The binder covers a patch of an HD-GYP domain-containing protein from Bacillaceae where loops meet helices, and where arginine and lysine side chains lie among aromatic and small ones. The binder is an antibody Fv, with residues numbered sequentially along each chain. Every structure and outcome here is a computed prediction, and none is a laboratory measurement.

Target: MYFTIYCFTLFSNIENNGILDCVLYHHERFDGRGYPNQLKGNDIPLSARIIAIVDSYDAMTSKRLYRNEFTKEEALNEIKKHKGTQFDPEIAEVFINIIGEELTFH

Starting design: VH: EVQLVQSGAEVKKPGSSVKVSCKASGYTFTDYNINWVRQAPGQGLEWMGEIAPEYDQTFYAQKFQGRVTITADKSTSTAYMELSSLRSEDTAVYYCARSGIYYIESNAMDYWGQGTTVTVSS VL: DIQMTQSPSSLSASVGDRVTITCRISENIYDGLAWYQQKPGKAPKLLIYAADDLEDGVPSRFSGSGSGTDFTLTISSLQPEDFATYYCQHISGNPLTFGQGTKLEIK

Predicted complex (target, then binder):
């Protein structure tokens, strides 16, 4: 559910390729083991690399049928442990810092 | 409770095919991949390939390319592995194993089936 | 291709001993390594994922460490039920591969 909202919120003022890339490639993995095209590293569109992290964070912190949701801290730790494998390590580090600062300010 | 239940043991002749099933329960089938791993007697673990049921997309180890076909039936939450042109060295225990995709801790294989013994003999 | 070297290939130890098993990888795989335990006649069991994360239900005497290219599985106080073969696996590349295994025998 939140995936589409994130794509529109972040890329609504960018050319259609940004939104299309997000929808098509957000399940690609930085290590090349993703879907649908097994794109690796920077071959994955930037919007897709960003949304992959956001979507995963949202999924971890949301209630699921067969598991309890992660706390925000737990979700950030999982993202950190998957830098360079599932996620772009530079974008993941930026995301972790942004969410960590948000927790501190609130 | 997450479970992967595999079909029973098989005895096959060289040149034939075997199809092993793996029925998943206790989780959303399309949120995870199913891997196939075999182990010949007294040997280590050998990854054969995997399927992502969400995308009906497969990866195969090059050693098995052309002989292995991995499929999934989302309506029954069941994955299948078919190995053709069997040889005696294909005698092994065949396991299915679940791994995560995009929002789960890792793509490590966290739940395994009980294994299916396939014996290839003339 | 990513190459993995697991050592030792076998070892014997006494109950209560501290045991370490290493896995070396030919390229940086960040934290993309898992450890498995397999007892005779049983399916492998995941012990550690993402290099150092203990799987639920695994005793705390098991721990993982390392990142990048050098990884270690440690059993801090060996128990009789720890007799098994241990495998490392990288979870980051294609194809997925397992180390050749370490057989742990308990005296």
């Amino acid at each position: 559910m939140y995936f589409t909202i994130y794509c529109f919120t972040l890329f609504s003022n960018i050319e259609n390729n940004g939104i299309l890339d997000c929808v098509l490639y957000h399940h690609e993995r930085f290590d090349g083991r993703g879907y649908p095209n097994q794109l690796k590293g920077n071959d994955i569109p930037l919007s897709a690399r960003i949304i992959a992290i956001v979507d995963s964070y949202d999924a971890m912190t949301s209630k699921r049928l067969y598991r309890n949701e992660f706390t925000k801290e737990e979700a950030l730790n999982e993202i950190k442990k998957h830098k360079g494998t599932q996620f772009d390590p530079e974008i993941a580090e930026v995301f972790i810092n942004i969410i960590g600062e948000e927790l501190t300010f609130h | 409770e997450v479970q992967l239940v595999q079909s029973g043991a098989e005895v096959k002749k060289p040149g034939s095919s075997v199809k092993v099933s793996c029925k998943a329960s206790g989780y959303t089938f399309t949120d995870y991949n199913i891997n196939w791993v075999r182990q010949a007697p007294g040997q280590g673990l050998e990854w054969m390939g995997e399927i992502a049921p969400e995308y009906d997309q497969t990866f195969y180890a090059q050693k098995f390319q052309g002989r292995v076909t991995i499929t999934a039936d989302k309506s029954t939450s069941t994955a299948y592995m078919e190995l053709s042109s069997l040889r005696s060295e294909d005698t092994a225990v065949y396991y299915c194993a679940r791994s995560g995709i995009y929002y789960i801790e890792s793509n490590a294989m966290d739940y395994w089936g009980q294994g299916t013994t396939v014996t290839v003999s003339s | 291709d990513i190459q993995m070297t697991q050592s030792p290939s076998s070892l014997s130890a006494s109950v209560g001993d501290r045991v370490t098993i290493t896995c070396r990888i030919s390229e940086n795989i960040y934290d993309g390594l898992a450890w498995y335990q397999q007892k005779p006649g049983k399916a492998p069991k995941l012990l550690i994922y993402a290099a150092d994360d203990l799987e639920d239900g695994v005793p705390s005497r098991f721990s993982g460490s390392g990142s990048g290219t050098d990884f270690t599985l440690t059993i801090s106080s060996l128990q009789p039920e720890d007799f098994a073969t241990y495998y490392c696996q990288h979870i980051s590349g294609n194809p997925l591969t397992f180390g050749q295994g370490t057989k742990l025998e308990i005296k």

At the start, the heavy chain meets target Y35, P36 and Q38, and heavy-chain E50 forms a salt bridge with target R33. Light-chain D52 and D53 pair with target K81. Each variant makes one or more swaps in the running best, initially this design.

## Variant 1

Q: What happens with heavy-chain I101G and N107Y plus light-chain G93S?

A: Predicted affinity is lower. Both heavy-chain residues, in CDR-H3, originally graze target R29, and the light-chain G93 backbone hydrogen-bonds to target R33. The variant has no reliable pose, so no single swap can be blamed.

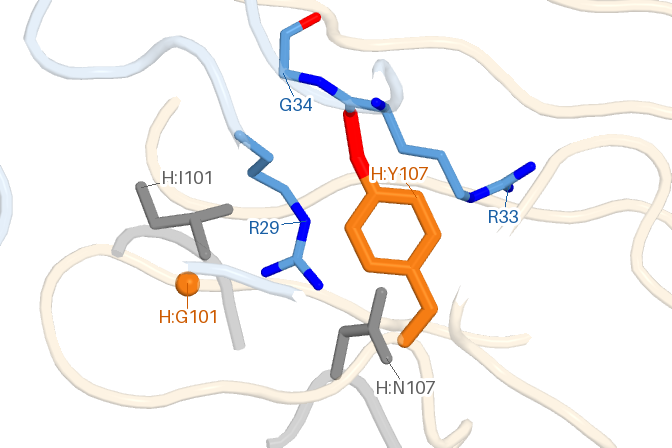
Heavy-chain N107Y and I101G near target R29, R33 and G34, with old side chains gray, new ones orange and target residues blue. Dashes in these pictures mark polar contacts in a single prediction; the text follows the consensus of the predictions, so the two can differ.

## Variant 2

Q: How do heavy-chain E105S and light-chain G32A fare?

A: The calculation disfavors them. The original residues only brush target H82 and T85, respectively. With the new complex poorly defined, the contacts leave the result unexplained.

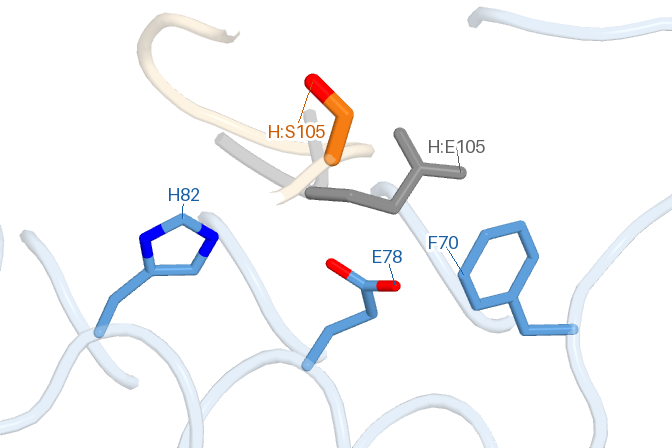
Heavy-chain E105S with target F70, E78 and H82.

## Variant 3

Q: What does heavy-chain I101L do alone?

A: It brings a predicted loss. The isoleucine has little contact with target R29, yet its isomer yields no dependable pose. Branching next to the backbone may help shape CDR-H3.

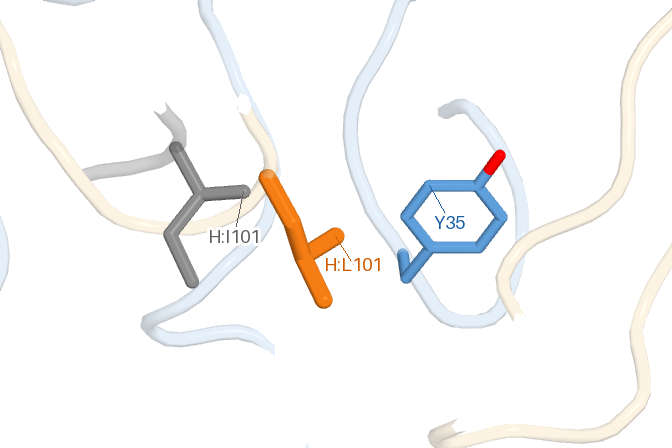
Heavy-chain I101L with target Y35.

## Variant 4

Q: And light-chain L96F, in CDR-L3?

A: This scores below the running best. The leucine rests against target R33, whereas the phenylalanine variant cannot be placed with confidence. A rigid ring may fit poorly beside that arginine.

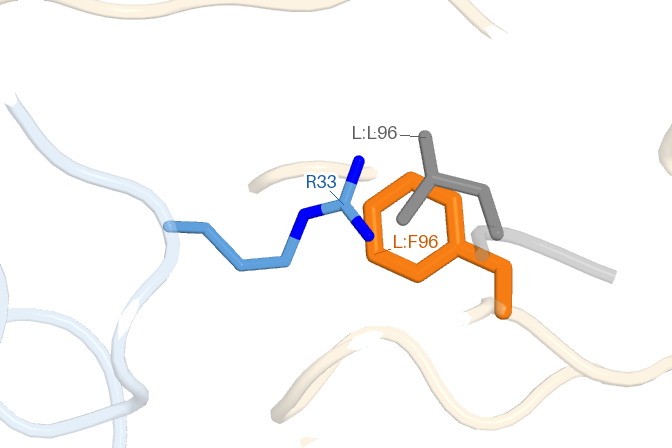
Light-chain L96F beside target R33.

## Variant 5

Q: What follows from light-chain S92K?

A: Predicted affinity is lower. The serine lies at the edge of target D31 and R33, and the lysine variant has no settled pose. A positive charge could pair with the aspartate, but repulsion from the arginine may matter more.

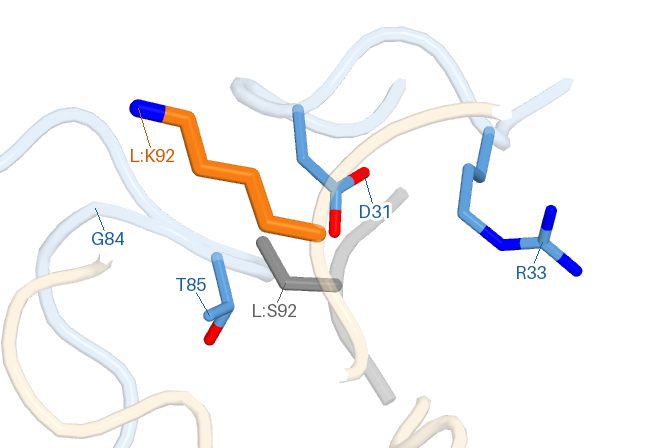
Light-chain S92K with target D31, R33, G84 and T85.

## Variant 6

Q: What about heavy-chain T28V with light-chain L96Q?

A: The pair is disfavored by the calculation. The threonine, in CDR-H1, hardly reaches target Y66, while the leucine lies against target R33. No trustworthy pose emerges. Both replacements of this leucine fare poorly, hinting that its aliphatic shape suits the site, though the heavy-chain swap may contribute here.

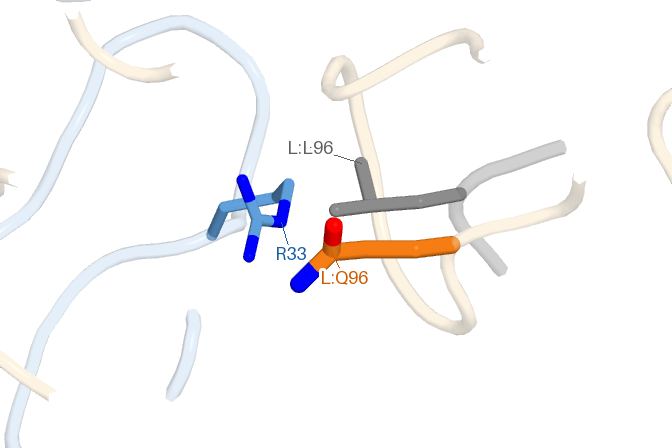
Light-chain L96Q beside target R33.

## Variant 7

Q: How do heavy-chain I104L and light-chain I91Y compare?

A: They score above the starting design and become the running best. Both isoleucines make only glancing contacts. Heavy-chain L104 now nestles against target M60, F70 and E78, and its backbone hydrogen-bonds to that glutamate. The light-chain Y91 backbone bonds to target R33, while light-chain G93 loses its bond there and light-chain D52 loses its salt bridge. Burying leucine against methionine and phenylalanine plausibly helps, but the swaps share the credit.

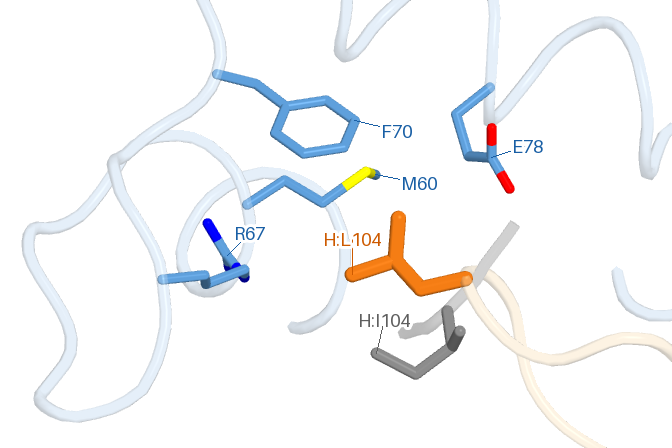
Heavy-chain I104L among target M60, R67, F70 and E78.

## Variant 8

Q: What comes of heavy-chain N33I and Y103P with light-chain G93P?

A: The predicted loss is large. Beforehand, heavy-chain N33 hydrogen-bonds to target Y35, heavy-chain Y103 lies against target S56, M60 and E78 with a backbone bond to Q86, and light-chain G93 has only faint contacts. Afterwards no pose is convincing. Isoleucine lacks asparagine's polar group, and prolines restrict the backbone, so several causes are possible.

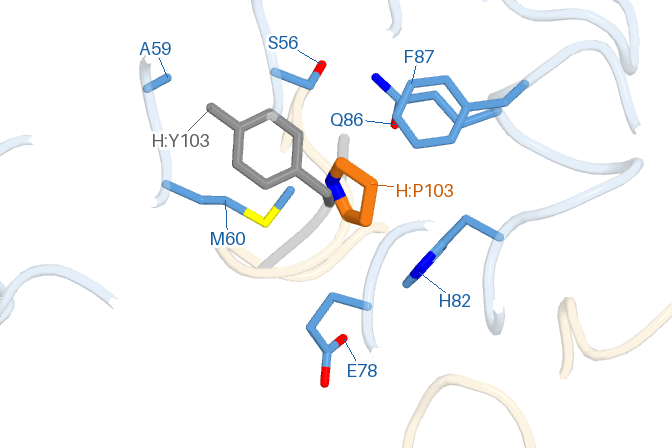
Heavy-chain Y103P with target S56, M60, E78 and Q86.

## Variant 9

Q: What does light-chain D31Y do in CDR-L1?

A: Predicted affinity is higher, and the swap is carried forward. The aspartate scarcely meets target K81, but tyrosine lies against both K80 and K81, probably using their long hydrocarbon stems. Light-chain A50 also settles against target K81, light-chain D52 regains its salt bridge, and light-chain N94 reaches target R33. CDR-H2 gives up some contact with target Y35 and P36.

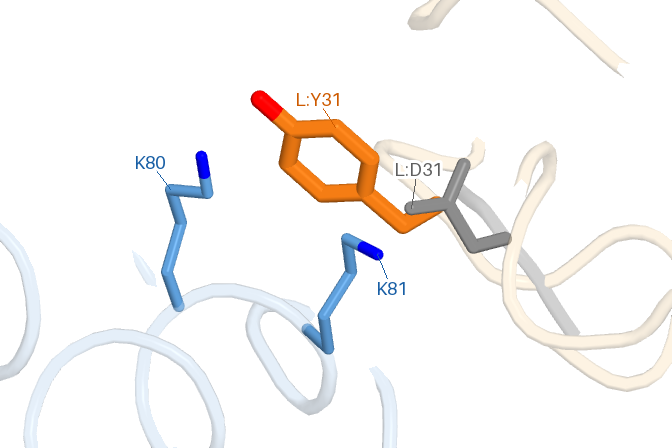
Light-chain D31Y with target K80 and K81.

## Variant 10

Q: How do heavy-chain S99W and light-chain Y31P fare?

A: They score far below the running best, with no reliable pose. Proline removes the ring that covers target K80 and K81, while tryptophan adds bulk where serine just grazes target R33. Either could be responsible.

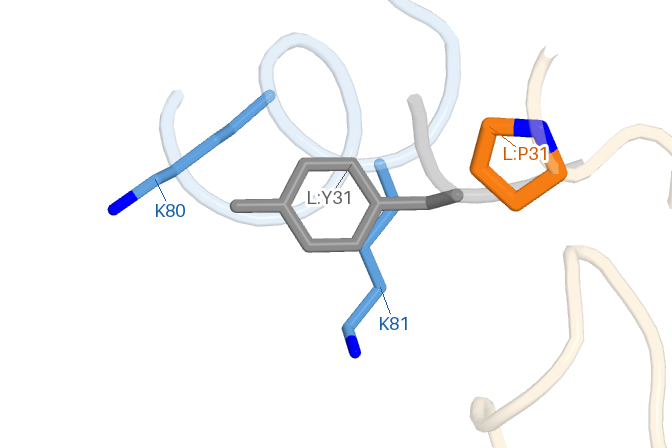
Light-chain Y31P with target K80 and K81.

## Variant 11

Q: What happens when heavy-chain Y103F removes a hydroxyl?

A: The calculation disfavors it. Phenylalanine keeps tyrosine's contacts with target S56, M60, E78 and H82 and adds I79 and F87. However, its backbone hydrogen bond moves from target Q86 to H82, and heavy-chain L104 loses its bond to target E78. The loop's backbone arrangement may count for more than extra packing.

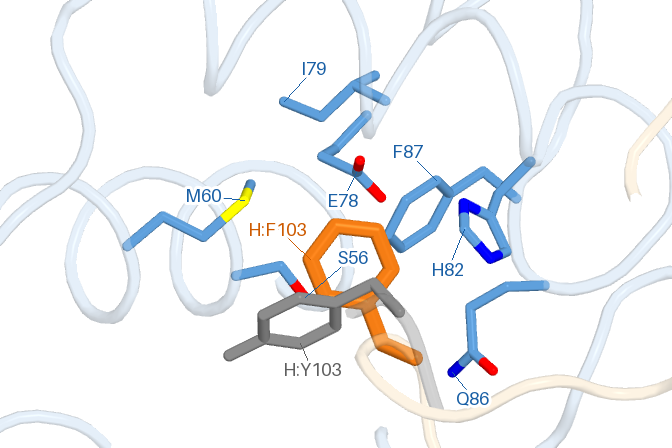
Heavy-chain Y103F among target M60, I79, H82, Q86 and F87.

## Variant 12

Q: And heavy-chain N33R, in CDR-H1?

A: Predicted affinity is about the same, so the running best stays. The asparagine by now only skims target R33. Arginine presses against that residue and hydrogen-bonds to its backbone, and heavy-chain N107 gains a bond to target R29. The new positive charge sits near both target arginines, which may cancel the benefit.

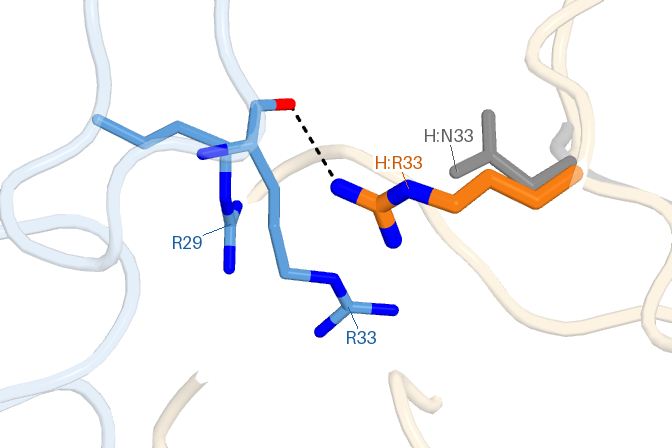
Heavy-chain N33R with target R29 and R33.

## Variant 13

Q: What follows from heavy-chain E54K, I101P and Y102K?

A: Together they give a predicted loss. Proline at heavy-chain 101 drops isoleucine's backbone hydrogen bond to target R29, and neither lysine finds a lasting partner. Heavy-chain Y103 and L104 also lose interactions with target E78. A reshaped CDR-H3 is plausible, though no swap is isolated.

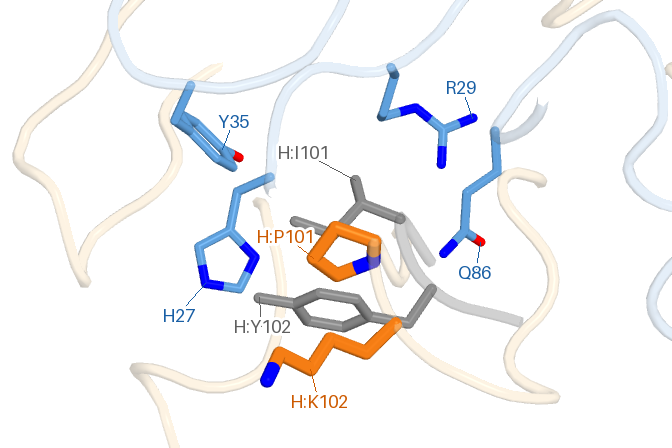
Heavy-chain I101P and Y102K with target H27, R29, Y35 and Q86.

## Variant 14

Q: What about heavy-chain Y103T with light-chain G32A and S92I?

A: This variant is favored by the calculation and becomes the running best. Threonine gives up tyrosine's reach to target S56, M60 and E78, but fits against H82 and F87 and keeps the backbone bond to Q86. Isoleucine covers target G84 and T85, which serine only brushes, and may suit that small-residue surface. Light-chain Y91 and G93 gain backbone bonds to target R33 and D31, respectively, while heavy-chain L104 leaves target E78.

The alanine still hardly contacts target T85. It also appears in disfavored variant 2, so its own effect is unclear, and the gain belongs to the combination.

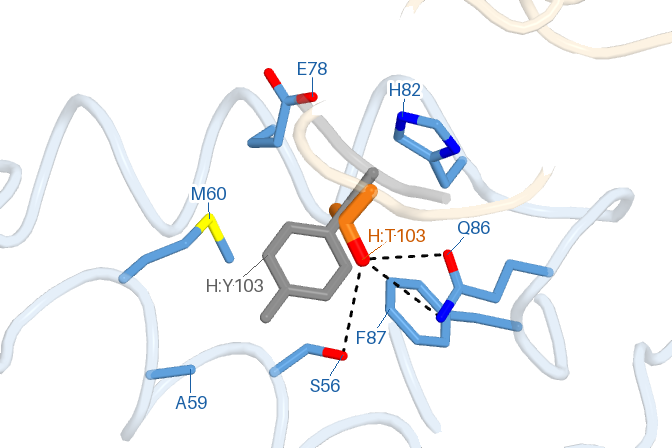
Heavy-chain Y103T with target H82, Q86 and F87.

## Variant 15

Q: What does heavy-chain N107D change?

A: It scores level with the running best and is not kept. Aspartate turns a marginal contact with target R29 into a salt bridge. The cost of stripping water from both charges may offset their attraction.

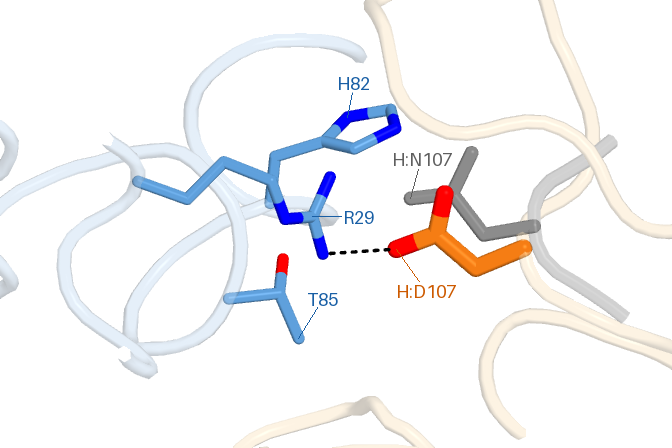
Heavy-chain N107D with target R29, H82 and T85.

## Variant 16

Q: How does heavy-chain E105P fare?

A: Predicted affinity is lower. Neither glutamate nor proline holds a steady target contact, but heavy-chain T103 loses its packing with target H82 and F87 and its bond to Q86. New contacts with target E78 and R33 apparently do not compensate. Proline probably acts by altering the loop's shape.

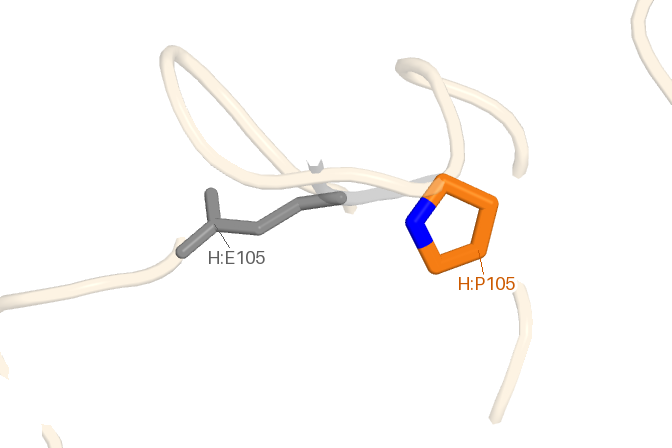
Heavy-chain E105P, with no target residue close enough to be drawn.

## Variant 17

Q: What comes of heavy-chain L104F with light-chain Y31L and D52I?

A: The result scores below the running best. Phenylalanine extends leucine's contact with target M60 to A59 and F70, and light-chain L31 still covers target K80 and K81. Isoleucine, however, forfeits the salt bridge to target K81, and light-chain A50 loses its backbone bond there. Weaker polar pairing at that lysine is a plausible cause, though the swaps are not tested separately.

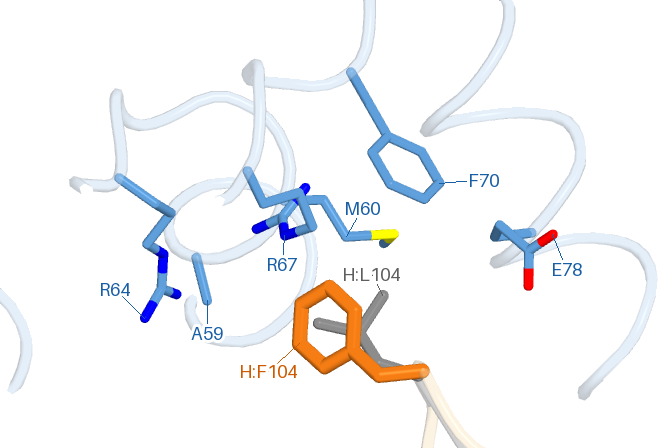
Heavy-chain L104F with target A59, M60 and F70.

## What the target wants

Variant 14 is the best overall. It carries heavy-chain Y103T and I104L and light-chain D31Y, G32A, I91Y and S92I. Its predicted affinity is far higher than the starting design's, and its modelled interface is moderately confident.

Final design: VH: EVQLVQSGAEVKKPGSSVKVSCKASGYTFTDYNINWVRQAPGQGLEWMGEIAPEYDQTFYAQKFQGRVTITADKSTSTAYMELSSLRSEDTAVYYCARSGIYTLESNAMDYWGQGTTVTVSS VL: DIQMTQSPSSLSASVGDRVTITCRISENIYYALAWYQQKPGKAPKLLIYAADDLEDGVPSRFSGSGSGTDFTLTISSLQPEDFATYYCQHYIGNPLTFGQGTKLEIK

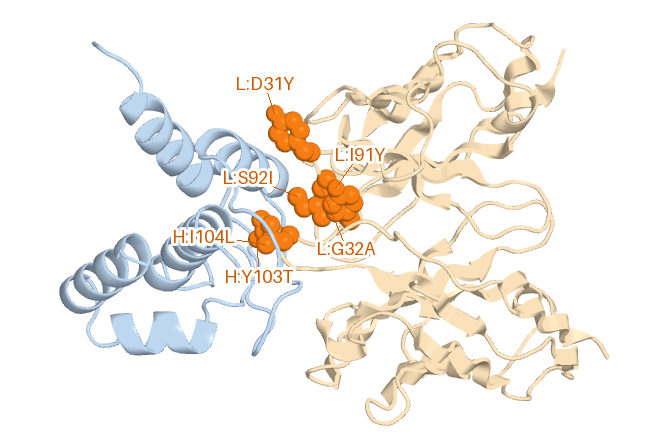
The whole final complex, with the target pale blue, the binder pale orange and side chains that differ from the start as orange spheres.

Around target K80 and K81, the predictions favor tyrosine at light-chain 31, the only gain traced to a single swap, alongside the acidic light-chain D52 and D53. Light-chain Y30 and I92 provide aromatic and aliphatic cover for the target loop around G84.

Target R33 is met by the negative charge of heavy-chain E50, the ring of heavy-chain F59 and the backbone of light-chain Y91. Nearby, heavy-chain Y55 and Q57 offer hydrogen bonds to target Y35 and Q38.

In CDR-H3, the favored combination has isoleucine at 101 against target R29, a compact threonine at 103 with its backbone bonded to target Q86, and leucine at 104 against target M60.

The predictions discourage prolines in these loops, lysine at light-chain 92, and replacing heavy-chain I101 or light-chain L96, although several of these swaps appear only in combinations. Extra charged contacts near target R29 bring no predicted gain, and broader packing is not favored in variants that give up existing hydrogen bonds or salt bridges for it at heavy-chain 103 or target K81.